# A nanobody against an HTH luxR-type domain

Our target is an HTH luxR-type domain-containing protein from Actinomycetes.

Target sequence: MPCGTSSSPVISQFARRAHSVIAHPGVKDLTEREGEVTAWVAAGLSNDEIAARLAISAETGRTHVSRAMLKLAARDRAQLVVFAMQSGLAPPM

Starting nanobody, numbered sequentially along the chain: QVQLVESGGGLVQAGGSLRLSCAASGFTKSILSLRWYRQAPGKEREWVAAIDIDTGDTYYADSVKGRFTISRDNAKNTVYLQMNSLKPEDTAVYYCNVFSVESVDEDESYWGQGTQVTVSA

In silico complex, binder last:
Amino acid sequence: MPCGTSSSPVISQFARRAHSVIAHPGVKDLTEREGEVTAWVAAGLSNDEIAARLAISAETGRTHVSRAMLKLAARDRAQLVVFAMQSGLAPPM
Amino acid sequence: QVQLVESGGGLVQAGGSLRLSCAASGFTKSILSLRWYRQAPGKEREWVAAIDIDTGDTYYADSVKGRFTISRDNAKNTVYLQMNSLKPEDTAVYYCNVFSVESVDEDESYWGQGTQVTVSA
């Protein structure tokens, strides 16, 4: 088989790989607190558990979740988890 | 009783403009954000734009940046989507979606019935 007769364009493949490994573009817009809250949501914590972990009110925690969802264009909490995991957001250990 | 009412859809030629409205009522807890989605026939519903009700910050999908503008009535609970430079690929049913305190707590949000936007070539 001659080299270079492949129908697959190498440039297109590289461009798609770069996009697929890039963190969600809205991650750069998260505040530190929004990032922390998002990581705990991805770890499965409830809003009350997150508020306790971060020593914040439940109301403040809900606001951080809402703003993270806006910045990541997440439709719901489940999608927020997916985007957080794809972007490498993880709770502190 | 929660109600979301979209209006302003219609038929328009490519390059034209439409203004959609979403009126929200019946919420017992604070509304956190209002978001616009659209769904073309045979395709998945896709996010278009959003506004944070408290801060007024706006967010747009790349496909509509520079053409669409989301804004809010100062009396609150009514949000607009100004759609300029419309293209045939913008043809879809447009839905408003409200995210409230209940949405965060219940992992649930509220949807309108949708308004049809058709852009002819």
């Amino acid at each position: 088989m001659p080299c270079g007769t492949s129908s697959s364009p190498v440039i297109s493949q590289f461009a798609r790989r770069a996009h697929s490994v890039i963190a969600h573009p809205g991650v750069k817009d998260l505040t530190e607190r929004e990032g922390e809250v998002t990581a705990w949501v991805a770890a499965g914590l409830s809003n009350d558990e997150i508020a306790a972990r971060l020593a914040i009110s439940a109301e403040t925690g809900r606001t951080h979740v809402s703003r993270a969802m806006l910045k990541l264009a997440a439709r719901d909490r489940a999608q927020l988890v997916v985007f957080a995991m794809q972007s490498g957001l993880a709770p502190p250990m | 009783q929660v109600q979301l009412v979209e209006s302003g859809g219609g038929l328009v030629q490519a390059g034209g403009s439409l203004r959609l409205s979403c009126a929200a009522s019946g919420f017992t807890k604070s509304i956190l954000s209002l978001r616009w989605y659209r769904q073309a026939p045979g395709k998945e519903r896709e996010w278009v734009a959003a506004i944070d009700i408290d801060t007024g910050d706006t967010y747009y999908a790349d496909s509509v940046k520079g053409r669409f503008t989301i804004s809010r009535d100062n009396a609150k609970n009514t949000v607009y989507l100004q759609m300029n430079s419309l293209k045939p690929e913008d043809t879809a049913v447009y839905y408003c979606n409200v995210f409230s305190v209940e949405s965060v707590d219940e992992d649930e949000s509220y949807w309108g019935q949708g308004t049809q936007v058709t852009v002819s070539a």

Every structure and every verdict on binding here comes from computation, with nothing measured.

## CDR2 beside the target's Arg67 and Leu70

We begin by changing the nanobody's aspartate 52 to glutamate, and the mutant comes out behind in the prediction. In the template, our best design so far, Asp52 forms a salt bridge with the target's Arg67 and rests against Leu70. Glutamate keeps the charge, yet the complex cannot be placed reliably, so the extra length may not fit.

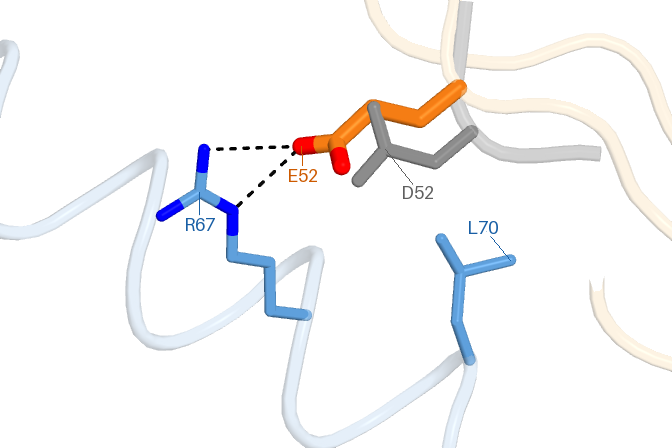
Aspartate 52 to glutamate near Arg67 and Leu70, with the old side chain gray, the new one orange and target residues blue. Each close-up shows one of several predicted models, with close polar atoms joined by dashes; the text goes by what most predictions agree on, which may be fewer bonds.

Next is tyrosine 59 to lysine, also in CDR2, which is predicted to bind more weakly. The tyrosine lies against the target's Leu70 and Lys71, while the mutant has no dependable pose. A flexible, charged chain is probably a poor substitute for that broad ring.

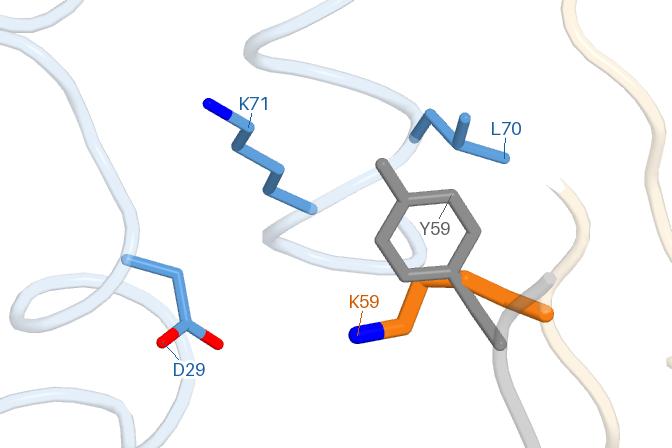
Tyrosine 59 to lysine, with the target's Asp29, Leu70 and Lys71.

## CDR3 and the target's Asn47, Arg62 and Met69

Changing aspartate 105 to asparagine leaves the prediction about level, and we keep the template. Asp105 hydrogen-bonds to the target's Asn47 and forms a salt bridge with Arg62, whereas asparagine holds no lasting contact. The contacts don't explain why that loss costs so little.

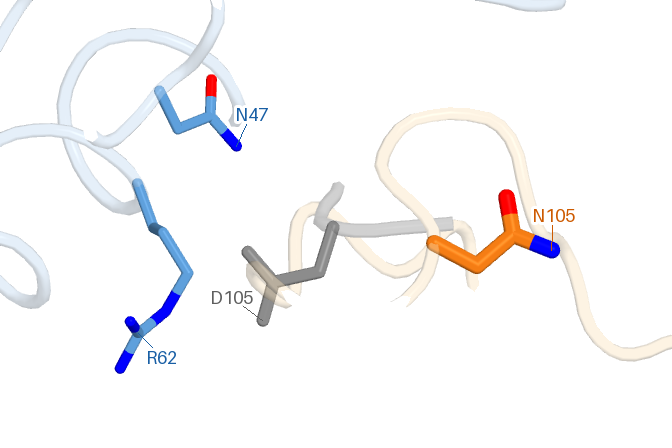
Aspartate 105 to asparagine, with the target's Asn47 and Arg62.

With valine 101 to aspartate, the mutant falls far behind in the prediction. Val101 leans on the target's Arg62, so an acid might seem a natural partner. In this template, however, the mutation yields no trustworthy pose, and we cannot see why.

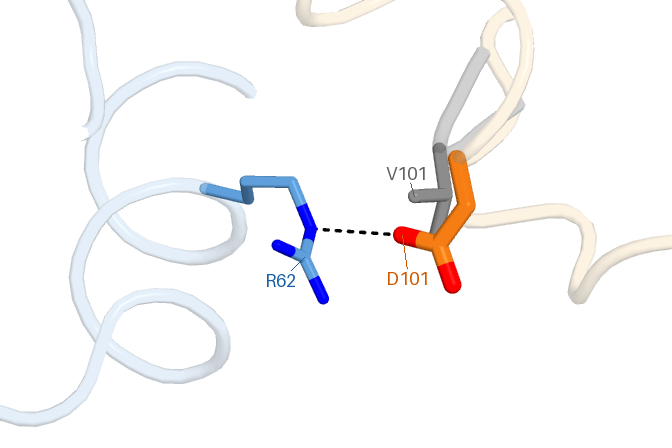
Valine 101 to aspartate beside the target's Arg62.

Phenylalanine 99 to isoleucine is favored by the calculation and becomes our template. Phenylalanine touches the target's Met69, while isoleucine reaches both Met69 and Leu70, suggesting that a branched chain fits this hydrophobic stretch of helix better. Elsewhere, the nanobody's Asp105 gains packing against Arg62, and its Asp107 stops packing against Arg77.

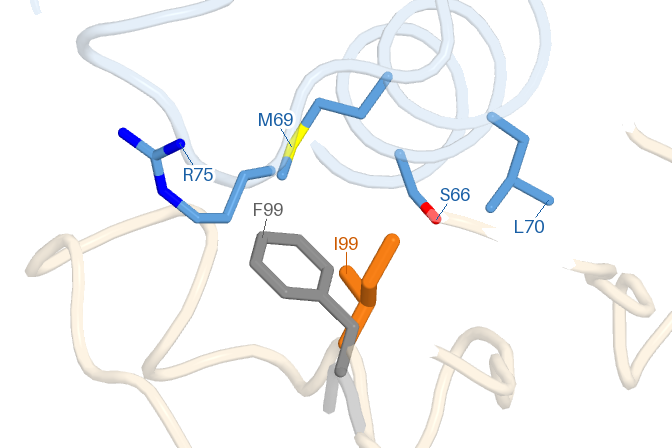
Phenylalanine 99 to isoleucine, with the target's Ser66, Met69, Leu70 and Arg75.

Now we combine tyrosine 59 to aspartate, aspartate 105 to proline and aspartate 107 to tyrosine. The calculation strongly disfavors this mutant and finds no reliable pose. It gives up the ring against the target's Leu70 and Lys71, the acid that binds Asn47 and Arg62, and the side chain of Asp107, a residue that hydrogen-bonds to the Arg77 backbone. We cannot divide the blame.

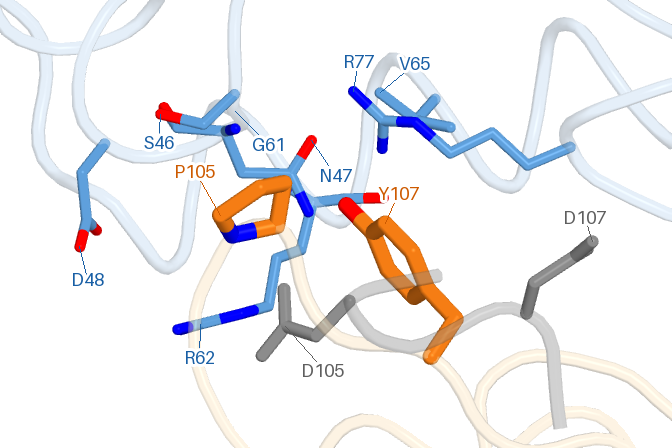
Aspartate 107 to tyrosine and aspartate 105 to proline, laid onto the template's pose near the target's Asn47, Arg62 and Arg77.

Aspartate 105 to glutamine, on its own, is predicted to bind far more weakly. Glutamine still lies against the target's Arg62, but the salt bridge and the hydrogen bond to Asn47 are gone. Since neutral asparagine was tolerated in the earlier template, added length or the changed surroundings may matter as well as charge.

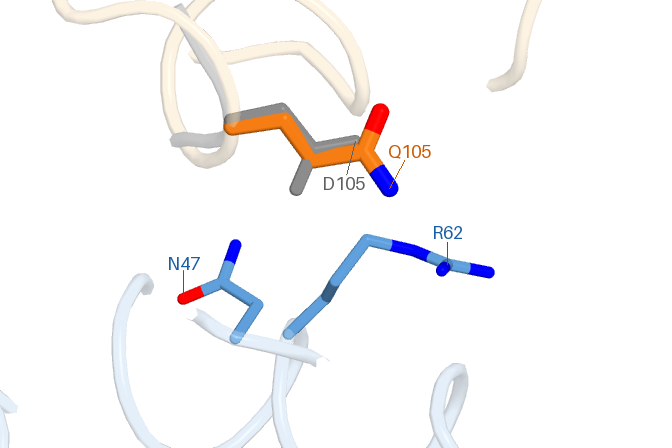
Aspartate 105 to glutamine, with the target's Asn47 and Arg62.

## CDR1 and CDR2 along the Leu70 helix

In CDR1, arginine 35 to tyrosine comes out far behind in the prediction. Arg35 lies against the target's Leu70 and Arg75 and hydrogen-bonds to the backbone of Ala74 and Arg75, in the loop after the helix. The mutant has no convincing pose, plausibly because a rigid ring cannot reproduce arginine's reach and multiple donors.

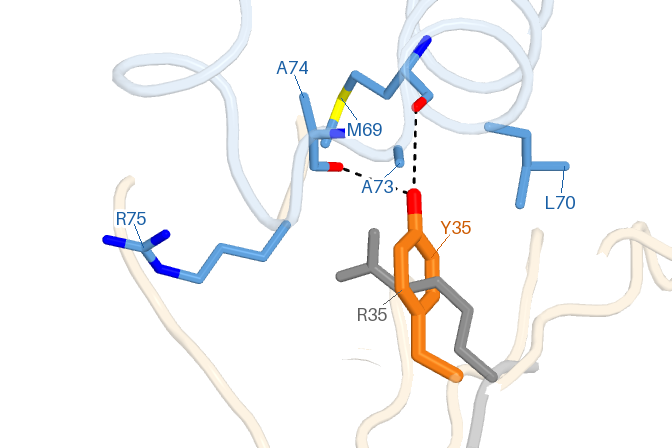
Arginine 35 to tyrosine, with the target's Leu70, Ala74 and Arg75.

We try tyrosine 59 to arginine, and the calculation disfavors it. Arginine keeps contact with the target's Leu70 and Lys71 and even adds a salt bridge to Asp29. Apparently a new ion pair does not make up for the aromatic ring.

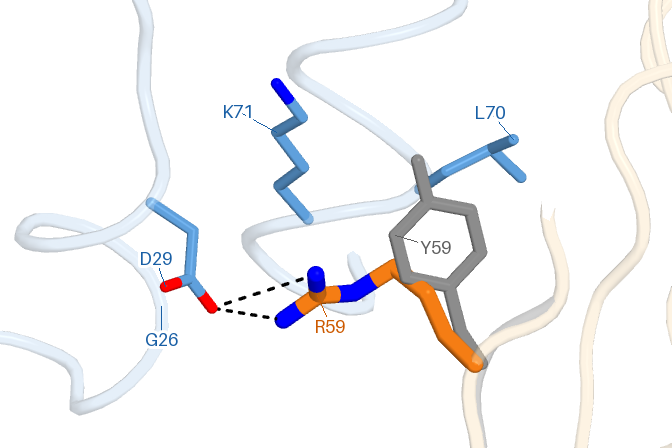
Tyrosine 59 to arginine, with the target's Asp29, Leu70 and Lys71.

For leucine 32 to serine, predicted binding is much weaker. Leu32 in CDR1 sits against the target's Ser66, and with serine the docking becomes uncertain. A small polar group probably leaves that part of the helix uncovered.

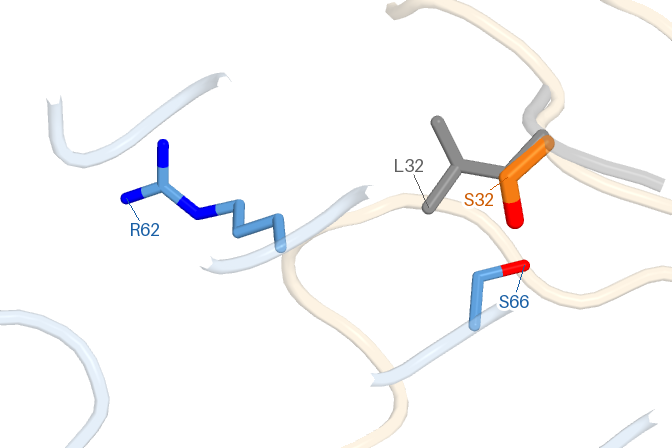
Leucine 32 to serine, laid onto the template's pose beside the target's Arg62 and Ser66.

Tyrosine 59 to valine is heavily disfavored by the calculation, with no reliable pose. Valine is hydrophobic, but likely too short to span the target's Leu70 and Lys71 as the ring does.

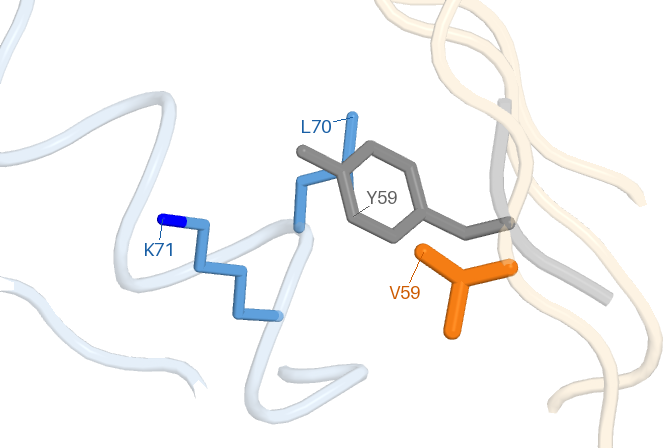
Tyrosine 59 to valine, with the target's Leu70 and Lys71.

Serine 33 to alanine comes out ahead in the prediction, and we carry it forward. Both CDR1 residues touch the target's Leu70, so the contacts alone don't explain the gain. One reasonable inference is that a methyl suits this nonpolar neighbor better than a hydroxyl does.

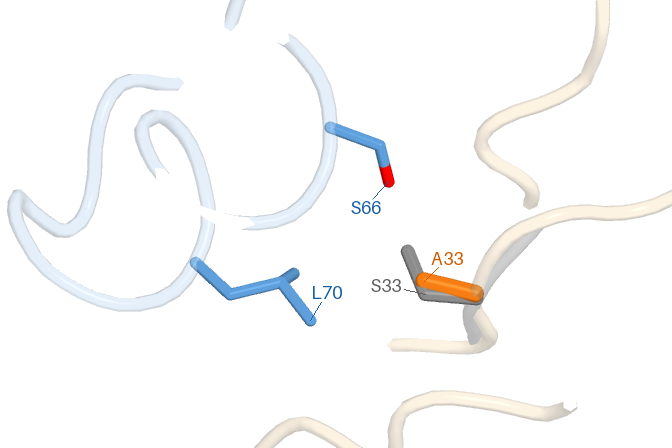
Serine 33 to alanine, with the target's Ser66 and Leu70.

## CDR2 and CDR3 across the target's face

Take threonine 55 to proline, isoleucine 99 to valine and aspartate 107 to tyrosine together: the mutant is predicted to bind much more weakly. In the template, Thr55 only grazes the target's Arg67, Ile99 covers Met69 and Leu70, and Asp107 bonds to the Arg77 backbone. No dependable pose remains. A stiffer CDR2, reduced packing or the bulky tyrosine could each be responsible.

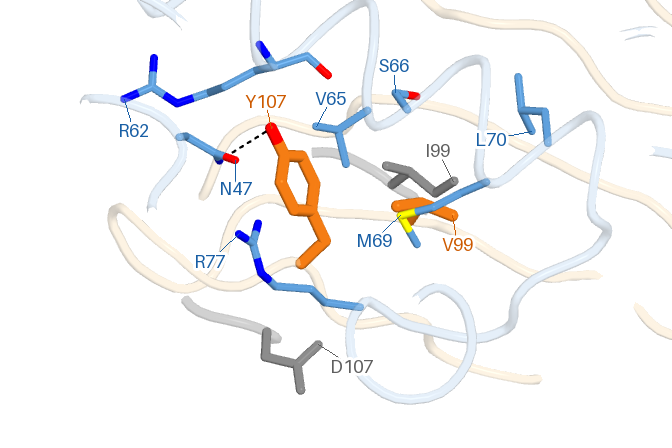
Aspartate 107 to tyrosine and isoleucine 99 to valine, with the target's Met69, Leu70 and Arg77.

Another mutant joins alanine 50 to glycine, tyrosine 59 to proline and aspartate 107 to threonine, and it comes out behind in the prediction. Position 50 just brushes the target's Leu70 either way. Pro59 keeps Leu70 but loses Lys71, and Thr107 gives up the Arg77 hydrogen bond.

The nanobody's other residues shift too: Ile99 trades Leu70 for Ser66, Arg35 stops packing against Arg75, and Ser109 gains a hydrogen bond to the Arg75 backbone. Thinner coverage of the helix may be the cost, though no single mutation is isolated.

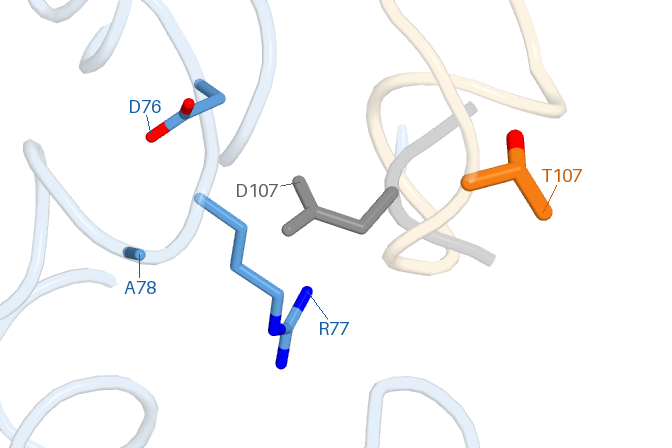
Aspartate 107 to threonine, with the target's Asp76, Arg77 and Ala78.

The mutation of aspartate 52 to proline is predicted to weaken binding. Proline touches the target's Leu70 but cannot form the salt bridge with Arg67, and the nanobody's Leu32 loses a contact with Arg62. Taken with the glutamate result, this suggests the position needs both negative charge and short reach.

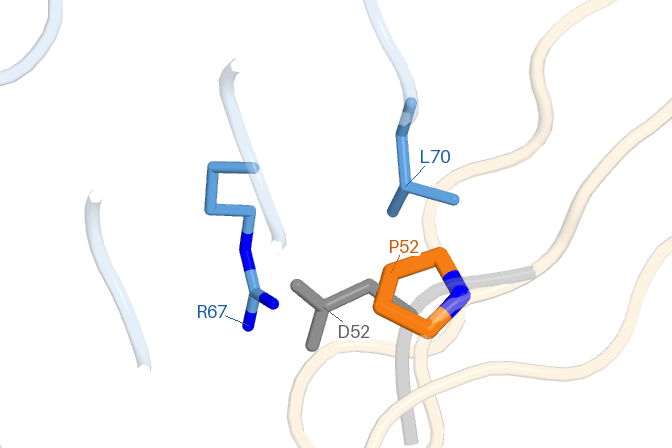
Aspartate 52 to proline, with the target's Arg67 and Leu70.

Within CDR3, we change valine 101 to aspartate, valine 104 to isoleucine and aspartate 107 to glycine. This mutant is predicted to bind more tightly and becomes the template. Asp101 keeps its contact with the target's Arg62 and adds a salt bridge. Ile104, like valine, lies against Arg62 and Val65 and bonds to Asn47 through its backbone, though a backbone bond to Arg77 disappears. Gly107 makes no stable contact, losing another bond to Arg77 but removing an acid from beside the target's Asp76.

Better charge matching is a plausible explanation, but we can credit no single mutation. Remember that Asp101 alone fared very badly in the starting design, so its effect seems to depend on context.

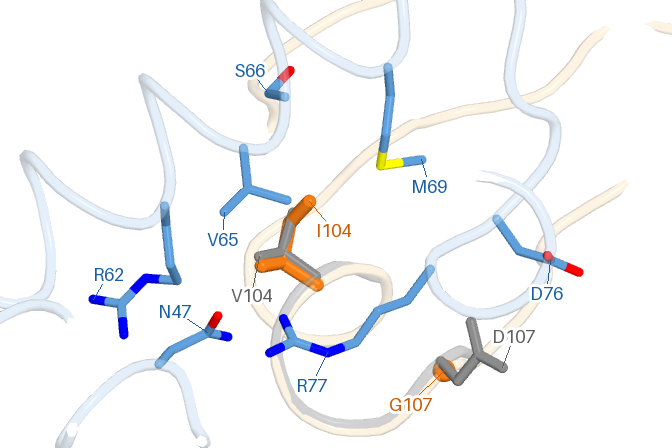
Valine 104 to isoleucine and aspartate 107 to glycine, with the target's Asn47, Arg62, Val65, Asp76 and Arg77.

On this template, aspartate 105 to glutamine is disfavored by the calculation. The hydrogen bond to the target's Asn47 and the salt bridge to Arg62 give way to glancing contacts. Once again, the longer, neutral chain seems unable to take aspartate's place.

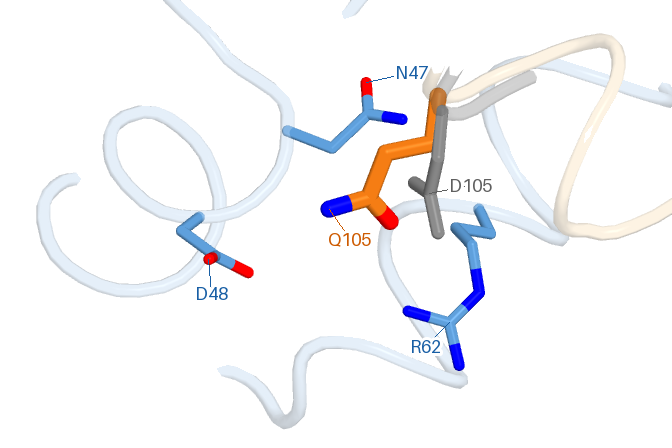
Aspartate 105 to glutamine, with the target's Asn47, Asp48 and Arg62.

## What this target wants

The best design carries serine 33 to alanine, phenylalanine 99 to isoleucine, valine 101 to aspartate, valine 104 to isoleucine and aspartate 107 to glycine. It comes out far ahead of the start in the prediction, with a moderately confident interface.

Final nanobody: QVQLVESGGGLVQAGGSLRLSCAASGFTKSILALRWYRQAPGKEREWVAAIDIDTGDTYYADSVKGRFTISRDNAKNTVYLQMNSLKPEDTAVYYCNVISDESIDEGESYWGQGTQVTVSA

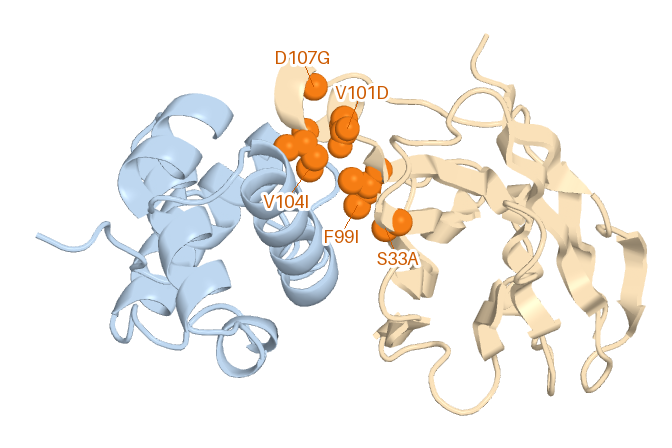
The whole final complex, target pale blue and nanobody pale orange, with side chains that differ from the start as orange spheres.

The predictions favor nonpolar coverage of the target's helix from Arg62 to Lys71. The nanobody supplies Leu32 against Arg62 and Ser66, a small Ala33 against Leu70, branched Ile99 over Met69 and Leu70, Ile104 against Arg62 and Val65, and aromatic Tyr59 across Leu70 and Lys71.

Around that patch, they favor short acids facing the target's arginines: Asp52 and Asp54 at Arg67, and Asp105 at Arg62 and Asn47, joined at Arg62 by Asp101 in the final CDR3. The nanobody's Arg35 holds the backbone of the Ala74–Arg75 loop. Framework residues Tyr37, Trp47 and Trp111 also rest on that loop, although they, like Asp54, were never varied.

The calculations argue against replacing Tyr59 or Arg35, putting a small polar residue at 32, lengthening or removing the acid at 52, and using glutamine at 105. They also caution against counting on a new salt bridge alone, since its predicted value seems to depend on the packing around it.